Interviewer: The target is a DUF4325 domain-containing protein from Companilactobacillus, possibly just one domain of it: MKKIVIQKVINNSLAVNTEQGKMVFTVINEALNHGEKITIDFTGLSTITTAFLNLSIGRLYQMNTQEELKERINVDLSTLSLYQQEKLQRVIDNVKVKIDDEKLNEG

The starting binder is a nanobody, numbered sequentially along its chain: EVQLVESGGGLVQPGGSLRLSCVGSGRTFSSYSLGWYRQAPGQEPEFLARIYPSGSTDYADSVKGRFTISRDLAKSTVYLQMDYLKPEDTAVYYCNAAIINLLDDAWGQGTQVTVSS

Co-folded model of the target and the binder:
């Protein structure tokens, strides 16, 4: 099980923009392409926006089946506040309805 | 594994109200975030509302102010109260139960809502 610590990937406690989201997505997707099982760790982040989550986590749902993601990815919910967990679920809900990238807003 | 059954759909006139129910069996609802989606013919599914384990709620802009999600954990039931219904609300409505860690997600079979004069 490979642990991906987002704060270390983006070298920042503020996970707020699409560029950071793309960096995280790339790391996760490369691990998945190598057949790895992954834990995503949100430790050290003081701010997490929906813009970031859409391009990092939401994009995985667009490119993979939910069944594949369930088998390979674990989100460490203990590293997210309750409010941040709710943001993540909203991002997942919006991906299932194919939202417009330009409509992504800070939650 | 949770199994979900929706009920309460039907035909209603514009401006009317309808209350959907979704009963779960298997696991208790207290660990799930519970939500509603709808899908009209030829359209992508649309997220409507979610209630989280904390009791917090979230709504799509298209239904905010008209739809209300609630739950009764003792009855393992989630509800969608739909007021001021419009013809555009015509769709099959699905309930959803999810554990936020991306590992578990269940859907009901759907209930038809038709808003027509």
């Amino acid at each position: 099980m490979k642990k991906i610590v987002i704060q270390k990937v983006i070298n920042n406690s503020l996970a707020v923009n699409t560029e950071q989201g793309k960096m995280v997505f790339t790391v996760i997707n490369e691990a998945l392409n190598h057949g790895e099982k992954i834990t995503i760790d949100f430790t050290g982040l003081s701010t997490i926006t929906t813009a970031f989550l859409n391009l990092s986590i939401g994009r995985l749902y667009q490119m993979n089946t939910q069944e594949e993601l369930k088998e390979r990815i674990n989100v460490d919910l203990s590293t997210l506040s309750l409010y941040q967990q709710e943001k993540l679920q909203r991002v997942i809900d919006n991906v299932k309805v194919k939202i417009d990238d330009e409509k992504l807003n800070e939650g | 594994e949770v199994q979900l059954v929706e009920s309460g759909g039907g035909l209603v006139q514009p401006g009317g109200s309808l209350r959907l129910s979704c009963v779960g069996s298997g696991r208790t609802f207290s660990s799930y975030s519970l939500g509603w989606y709808r899908q009209a013919p030829g359209q992508e599914p649309e997220f409507l509302a979610r209630i989280y384990p904390s009791g917090s709620t979230d709504y799509a802009d298209s239904v905010k102010g008209r739809f209300t999600i609630s739950r009764d954990l003792a009855k393992s039931t989630v509800y969608l109260q739909m007021d001021y219904l419009k013809p555009e609300d015509t769709a099959v409505y699905y309930c959803n139960a999810a554990i936020i860690n991306l590992l578990d997600d269940a859907w009901g079979q759907g209930t038809q809502v038709t808003v027509s004069s």

Designer: All structures and binding outcomes here are computed predictions, not measurements.

Interviewer: The first candidate swaps N96Y and L102M in the binder's CDR3 loop. Is predicted binding better or worse than for our template, the starting design?

Designer: The template has no reliable pose, so neither old residue has a known partner. The prediction is worse. The aromatic tyrosine and flexible methionine leave the placement just as uncertain, and their effects can't be separated.

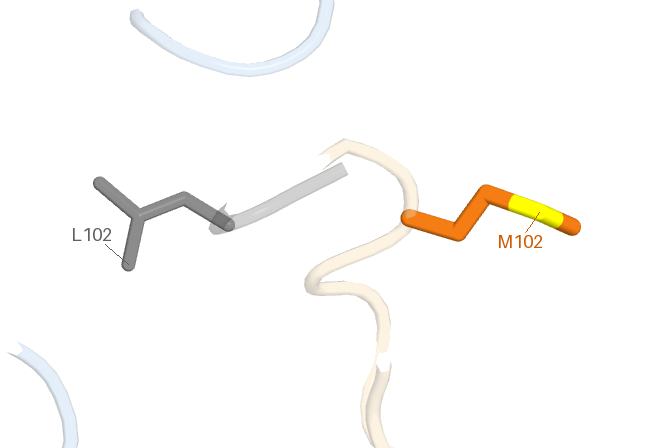
L102M is shown with the old binder laid onto the new pose and no target residue near enough to draw; in close-ups, old side chains are gray, new ones orange and target residues blue. These views use one predicted model apiece and draw its polar contacts as dashes; only those that persist from model to model count as bonds in the text.

Interviewer: What would you anticipate from Y52W, in CDR2?

Designer: With no known partner for Y52, the forecast is a decline. The binder still has no settled position. Tryptophan is larger and lacks the hydroxyl, and either difference might matter.

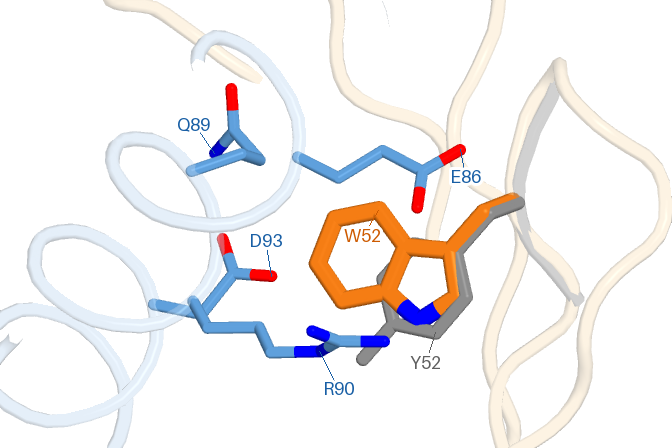
Y52W is shown near the target's E86, Q89, R90 and D93, with the old binder overlaid on the new pose.

Interviewer: Is L103V, in CDR3, an improvement or a regression?

Designer: L103 can't be placed against the target, and the swap is a predicted regression. The pose stays uncertain. Valine is also hydrophobic but shorter, so leucine's reach may be useful.

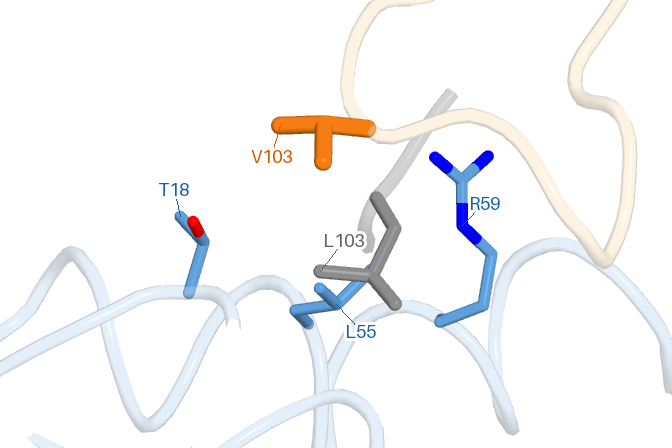
L103V is shown with the target's T18, L55 and R59, the old binder laid onto the new pose.

Interviewer: How does D104N, next door, fare against the template?

Designer: D104 has no established contacts, and the candidate is predicted to fare about equally. Asparagine makes no consistent contact with the target. It keeps aspartate's size without the charge, which suggests that this charge counts for little in this template.

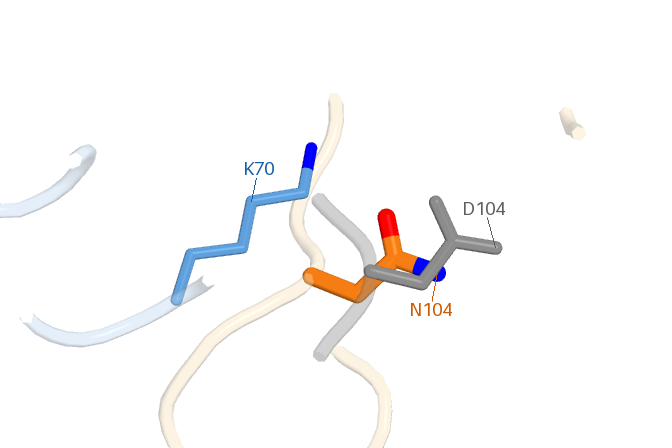
D104N is shown beside the target's K70.

Interviewer: Do I100W and L103Q together make CDR3 better or worse for binding?

Designer: Neither old residue has a dependable partner, and the pair is predicted to be worse. No clear pose emerges. Added bulk at 100 or lost hydrophobicity at 103 could be responsible.

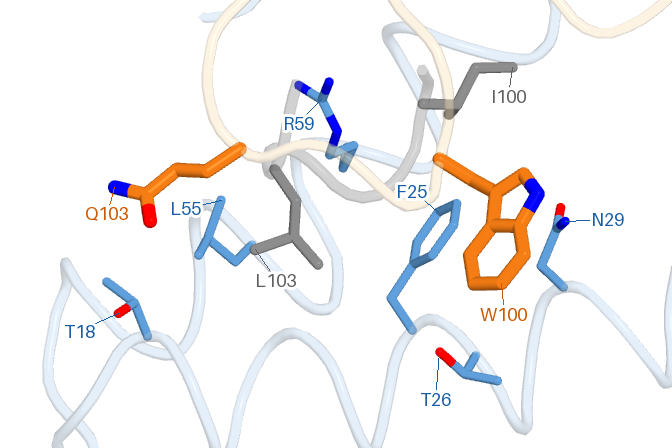
I100W and L103Q are shown with the target's T18, F25, T26, N29, L55 and R59, the old binder overlaid on the new pose.

Interviewer: What do you expect from R50K in CDR2 with L103R in CDR3?

Designer: What R50 and L103 touch is unresolved, and I expect a decline. The new residues can't be placed either. Lysine keeps the charge at 50 with fewer hydrogen-bonding options, while arginine puts a charge on a hydrophobic position. Either could be costly.

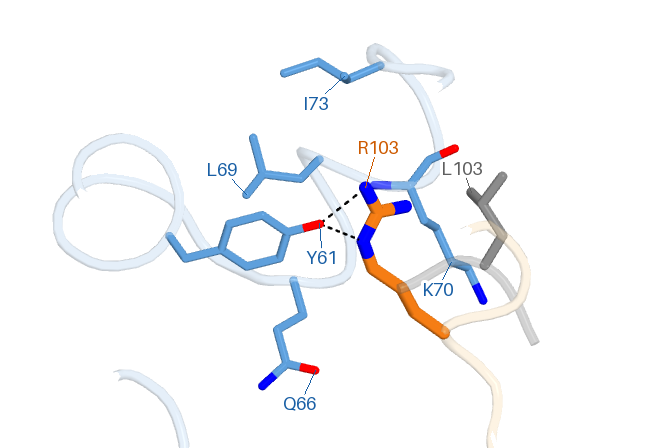
L103R is shown with the target's Y61, Q66, L69, K70 and I73, the old binder laid onto the new pose.

Interviewer: Is S33V in CDR1, combined with D104S, a step forward or back?

Designer: Both start without known contacts, and the prediction is a step back. Position 33 becomes branched and nonpolar, and 104 smaller and neutral. With the pose still uncertain, no contact explains the loss.

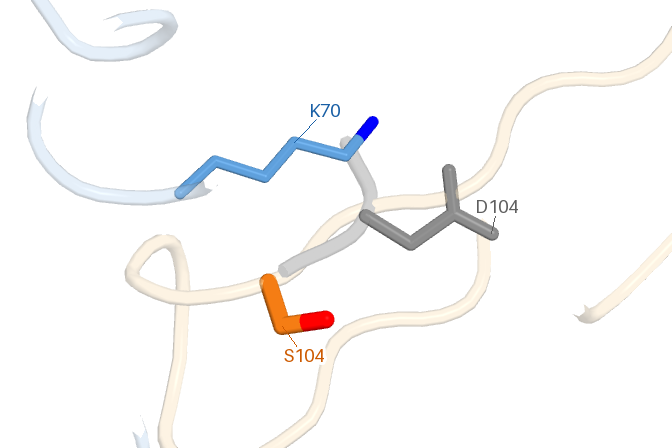
D104S is shown next to the target's K70.

Interviewer: How does the binder fare with S56N and D58K, both in CDR2?

Designer: Neither S56 nor D58 has an identifiable partner, and it fares worse in the prediction. Its placement remains doubtful. Reversing the charge at 58 is the more drastic change, but the pair alone can't assign blame.

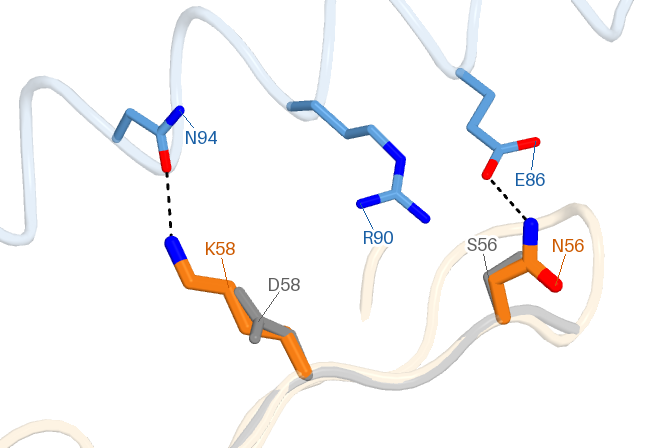
D58K and S56N are shown with the target's E86, R90 and N94, the old binder overlaid on the new pose.

Interviewer: Then take D58K alone. Better or worse?

Designer: From the same unplaced aspartate, it is predicted to be worse, again without a trustworthy pose. Lysine is therefore enough to hurt, perhaps through its positive charge or its length.

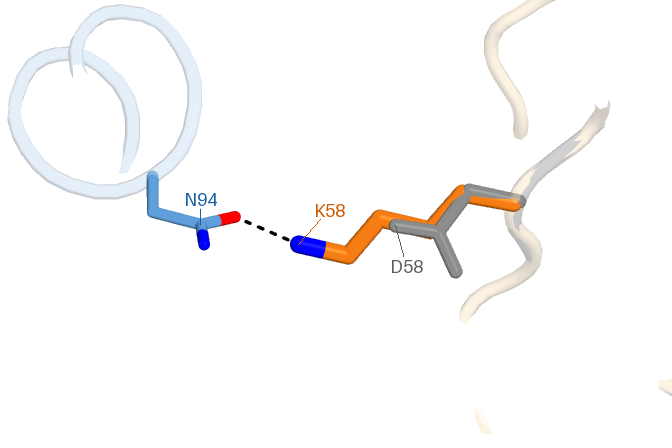
D58K is shown near the target's N94, with the old binder laid onto the new pose.

Interviewer: What would you anticipate from D58Q?

Designer: D58 still has no assigned contact, and essentially no change is predicted. Glutamine yields no dependable pose either. Since a neutral side chain is tolerated, lysine's problem is probably more than the loss of the acid.

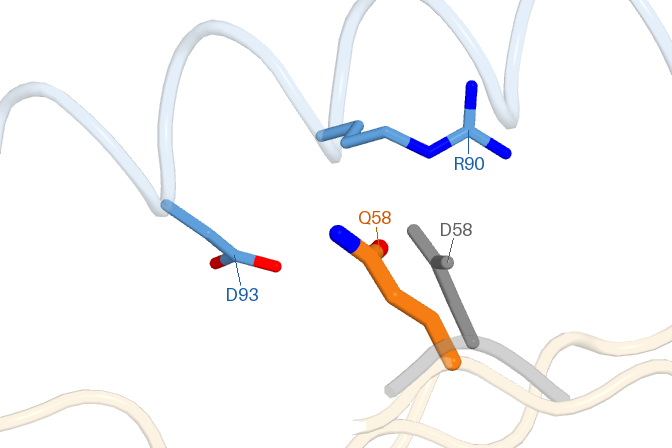
D58Q is shown with the target's R90 and D93.

Interviewer: Are S33T in CDR1 and D104E in CDR3 an improvement or a regression?

Designer: The old residues' partners are unknown, and the pair is a predicted regression. Each swap adds just a carbon and keeps its functional group. The binder remains unplaced, so the cause is unclear.

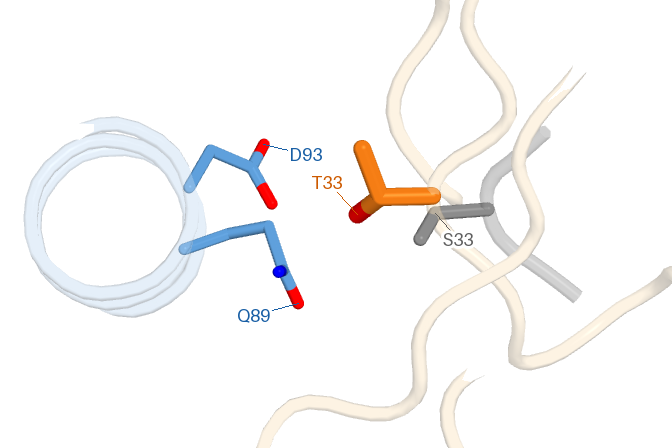
S33T is shown near the target's Q89 and D93.

Interviewer: Back in CDR2, how does D58N fare?

Designer: Against the template, where D58 has no defined partner, it is predicted to fare about equally. Asparagine rests against the target's R90 and hydrogen-bonds to its N94. Like glutamine, it seems an acceptable neutral replacement, but visible contacts don't guarantee a gain.

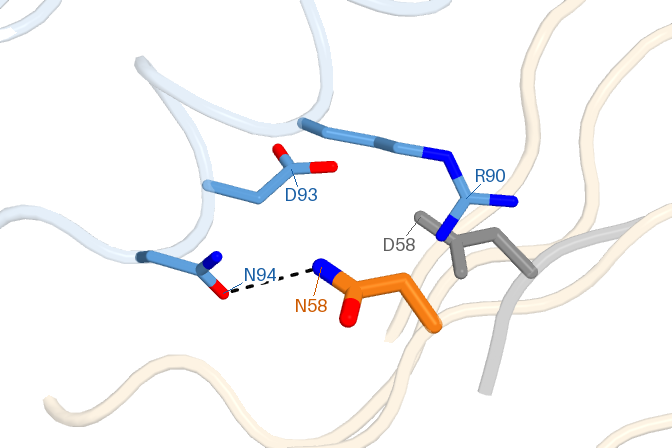
D58N is shown among the target's R90, D93 and N94.

Interviewer: Does D58E in CDR2, with D105E in CDR3, leave binding better or worse?

Designer: Neither aspartate has a known contact, and the prediction is worse. The pose is unresolved. Both charges survive, so extra length or flexibility may be the trouble, though I can't say at which position.

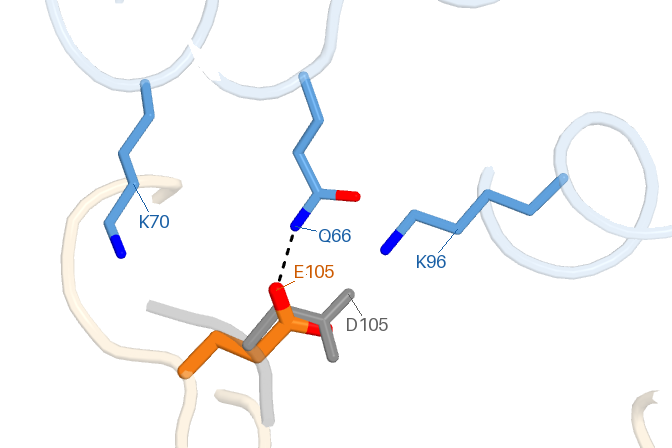
D105E is shown with the target's Q66, K70 and K96.

Interviewer: What outcome do you expect for R50Y, in CDR2?

Designer: R50's partners are undetermined, and a decline is expected. Tyrosine brings no convincing pose. It trades a long, charged side chain for a neutral ring, so arginine's charge or shape may be valuable.

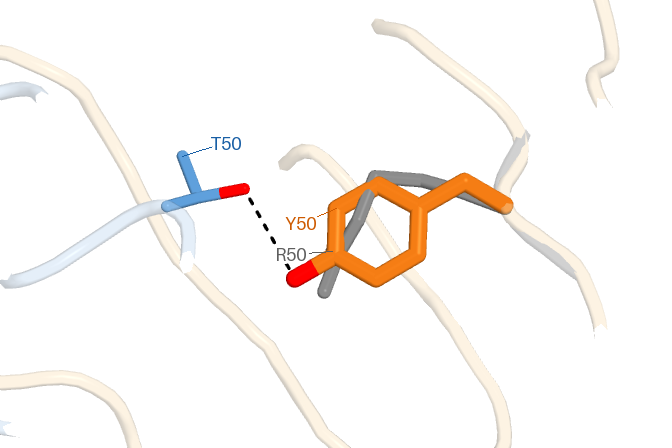
R50Y is shown near the target's T50, with the old binder overlaid on the new pose.

Interviewer: Is S54G, in the same loop, an improvement or a regression?

Designer: S54 has no contact I can rely on, and the swap is a predicted regression. The placement stays ambiguous. Glycine removes a hydroxyl and loosens the backbone, and either might count against it.

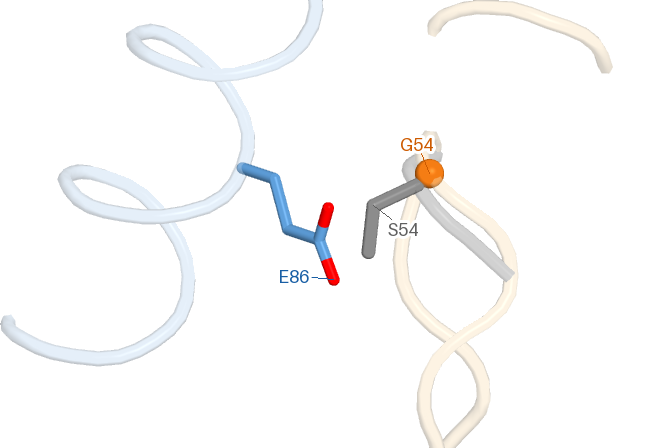
S54G is shown beside the target's E86, with the old binder laid onto the new pose.

Interviewer: Staying in CDR2, how do Y52L and S54R fare together?

Designer: Both old residues lack defined partners, and the candidate is predicted to fare worse. One site loses its aromatic ring and the other gains a large cation. Without a firm pose, I can't single out either.

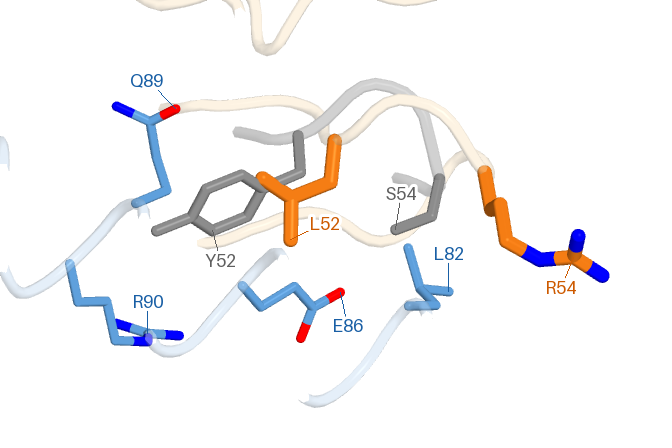
Y52L and S54R are shown with the target's L82, E86, Q89 and R90.

Interviewer: Does N101E, in CDR3, leave binding better or worse?

Designer: N101 has no known partner, and the prediction is far better. The binder now has a defined pose. E101 makes a backbone-to-backbone hydrogen bond with V75, on a target strand, and lies against the target's L77. Glutamate may help the loop settle along that strand, but asparagine has the same backbone groups, so the contacts don't fully explain the gain. This candidate becomes the template.

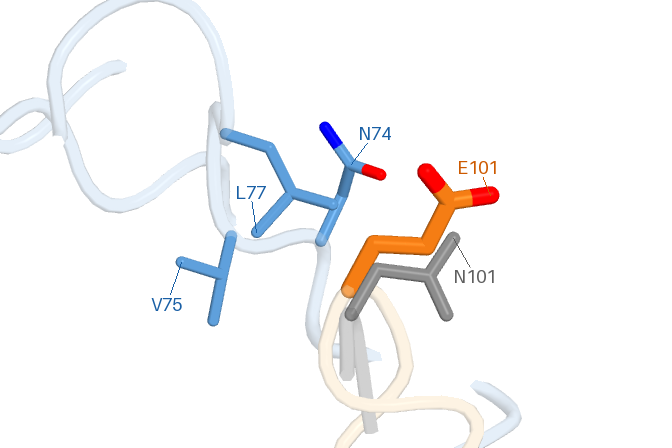
N101E is shown with the target's N74, V75 and L77.

Interviewer: What would you anticipate from adding S56N in CDR2 and L102R in CDR3 to that template?

Designer: There, S56 hydrogen-bonds to the target's E86, and L102 leans on the target's K70. The prediction is an improvement. N56 keeps the bond to E86, while R102 hydrogen-bonds to K70's backbone. Elsewhere, the binder's framework residues P45, Y94 and W107 gain packing against the target's I99, and the binder's D105 loses its salt bridge to the target's K96. The new hydrogen bond and packing may outweigh that loss, but neither swap can take the credit alone. Both carry forward.

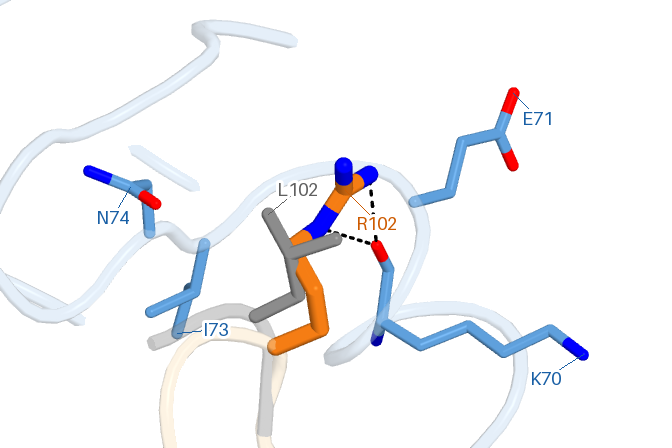
L102R is shown with the target's K70, E71, I73 and N74.

Interviewer: Which design is best overall?

Designer: That one, carrying S56N, N101E and L102R. It has a confidently modelled interface and is predicted to bind far better than the start: EVQLVESGGGLVQPGGSLRLSCVGSGRTFSSYSLGWYRQAPGQEPEFLARIYPSGNTDYADSVKGRFTISRDLAKSTVYLQMDYLKPEDTAVYYCNAAIIERLDDAWGQGTQVTVSS

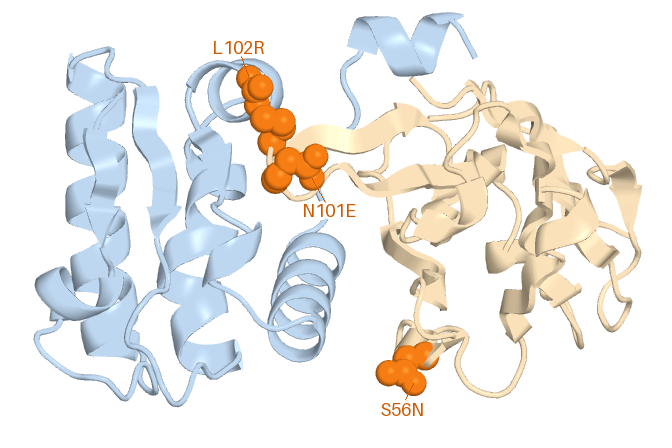
The final complex is shown with the target pale blue, the binder pale orange and the side chains that differ from the start as orange spheres.

Interviewer: So what does this target want from a binder?

Designer: The predictions favor a CDR3 that combines hydrophobic packing with backbone hydrogen bonds. Glutamate at 101 brings the clearest gain. On either side, the binder's I100 packs against the target's L77, L88, Q89 and I92, and the binder's L103 nestles among the target's I57, Y61, L69, I73 and V75. Both sites appear to suit sizeable aliphatic side chains. The loop's polar residues hold the surroundings: R102 bonds to the backbone of the target's K70, D104 forms salt bridges with its K70 and K103, and D105 hydrogen-bonds to its Q66.

For CDR2, the predictions favor complementary charges and hydrogen bonds along a target helix. The binder's R50 pairs with the target's D93, and its D58 with the target's R90, which may explain why tyrosine at 50 and lysine at 58 do poorly. The binder's small polar S54 and N56 bond to the target's E86, while its Y52 lies against E86 and Q89.

The framework contributes too. The binder's Y37 and F47 meet the target's D93, its E44 pairs with the target's K98, and the rings of its P45, Y94 and W107 cover the target's I99.

The predictions argue against valine at binder position 103, tyrosine at 50, tryptophan at 52, glycine at 54 and lysine at 58, while neutral amides are tolerated at 58 and 104. Those comparisons all come from the starting template with its uncertain pose, so they are tentative guides to the final interface.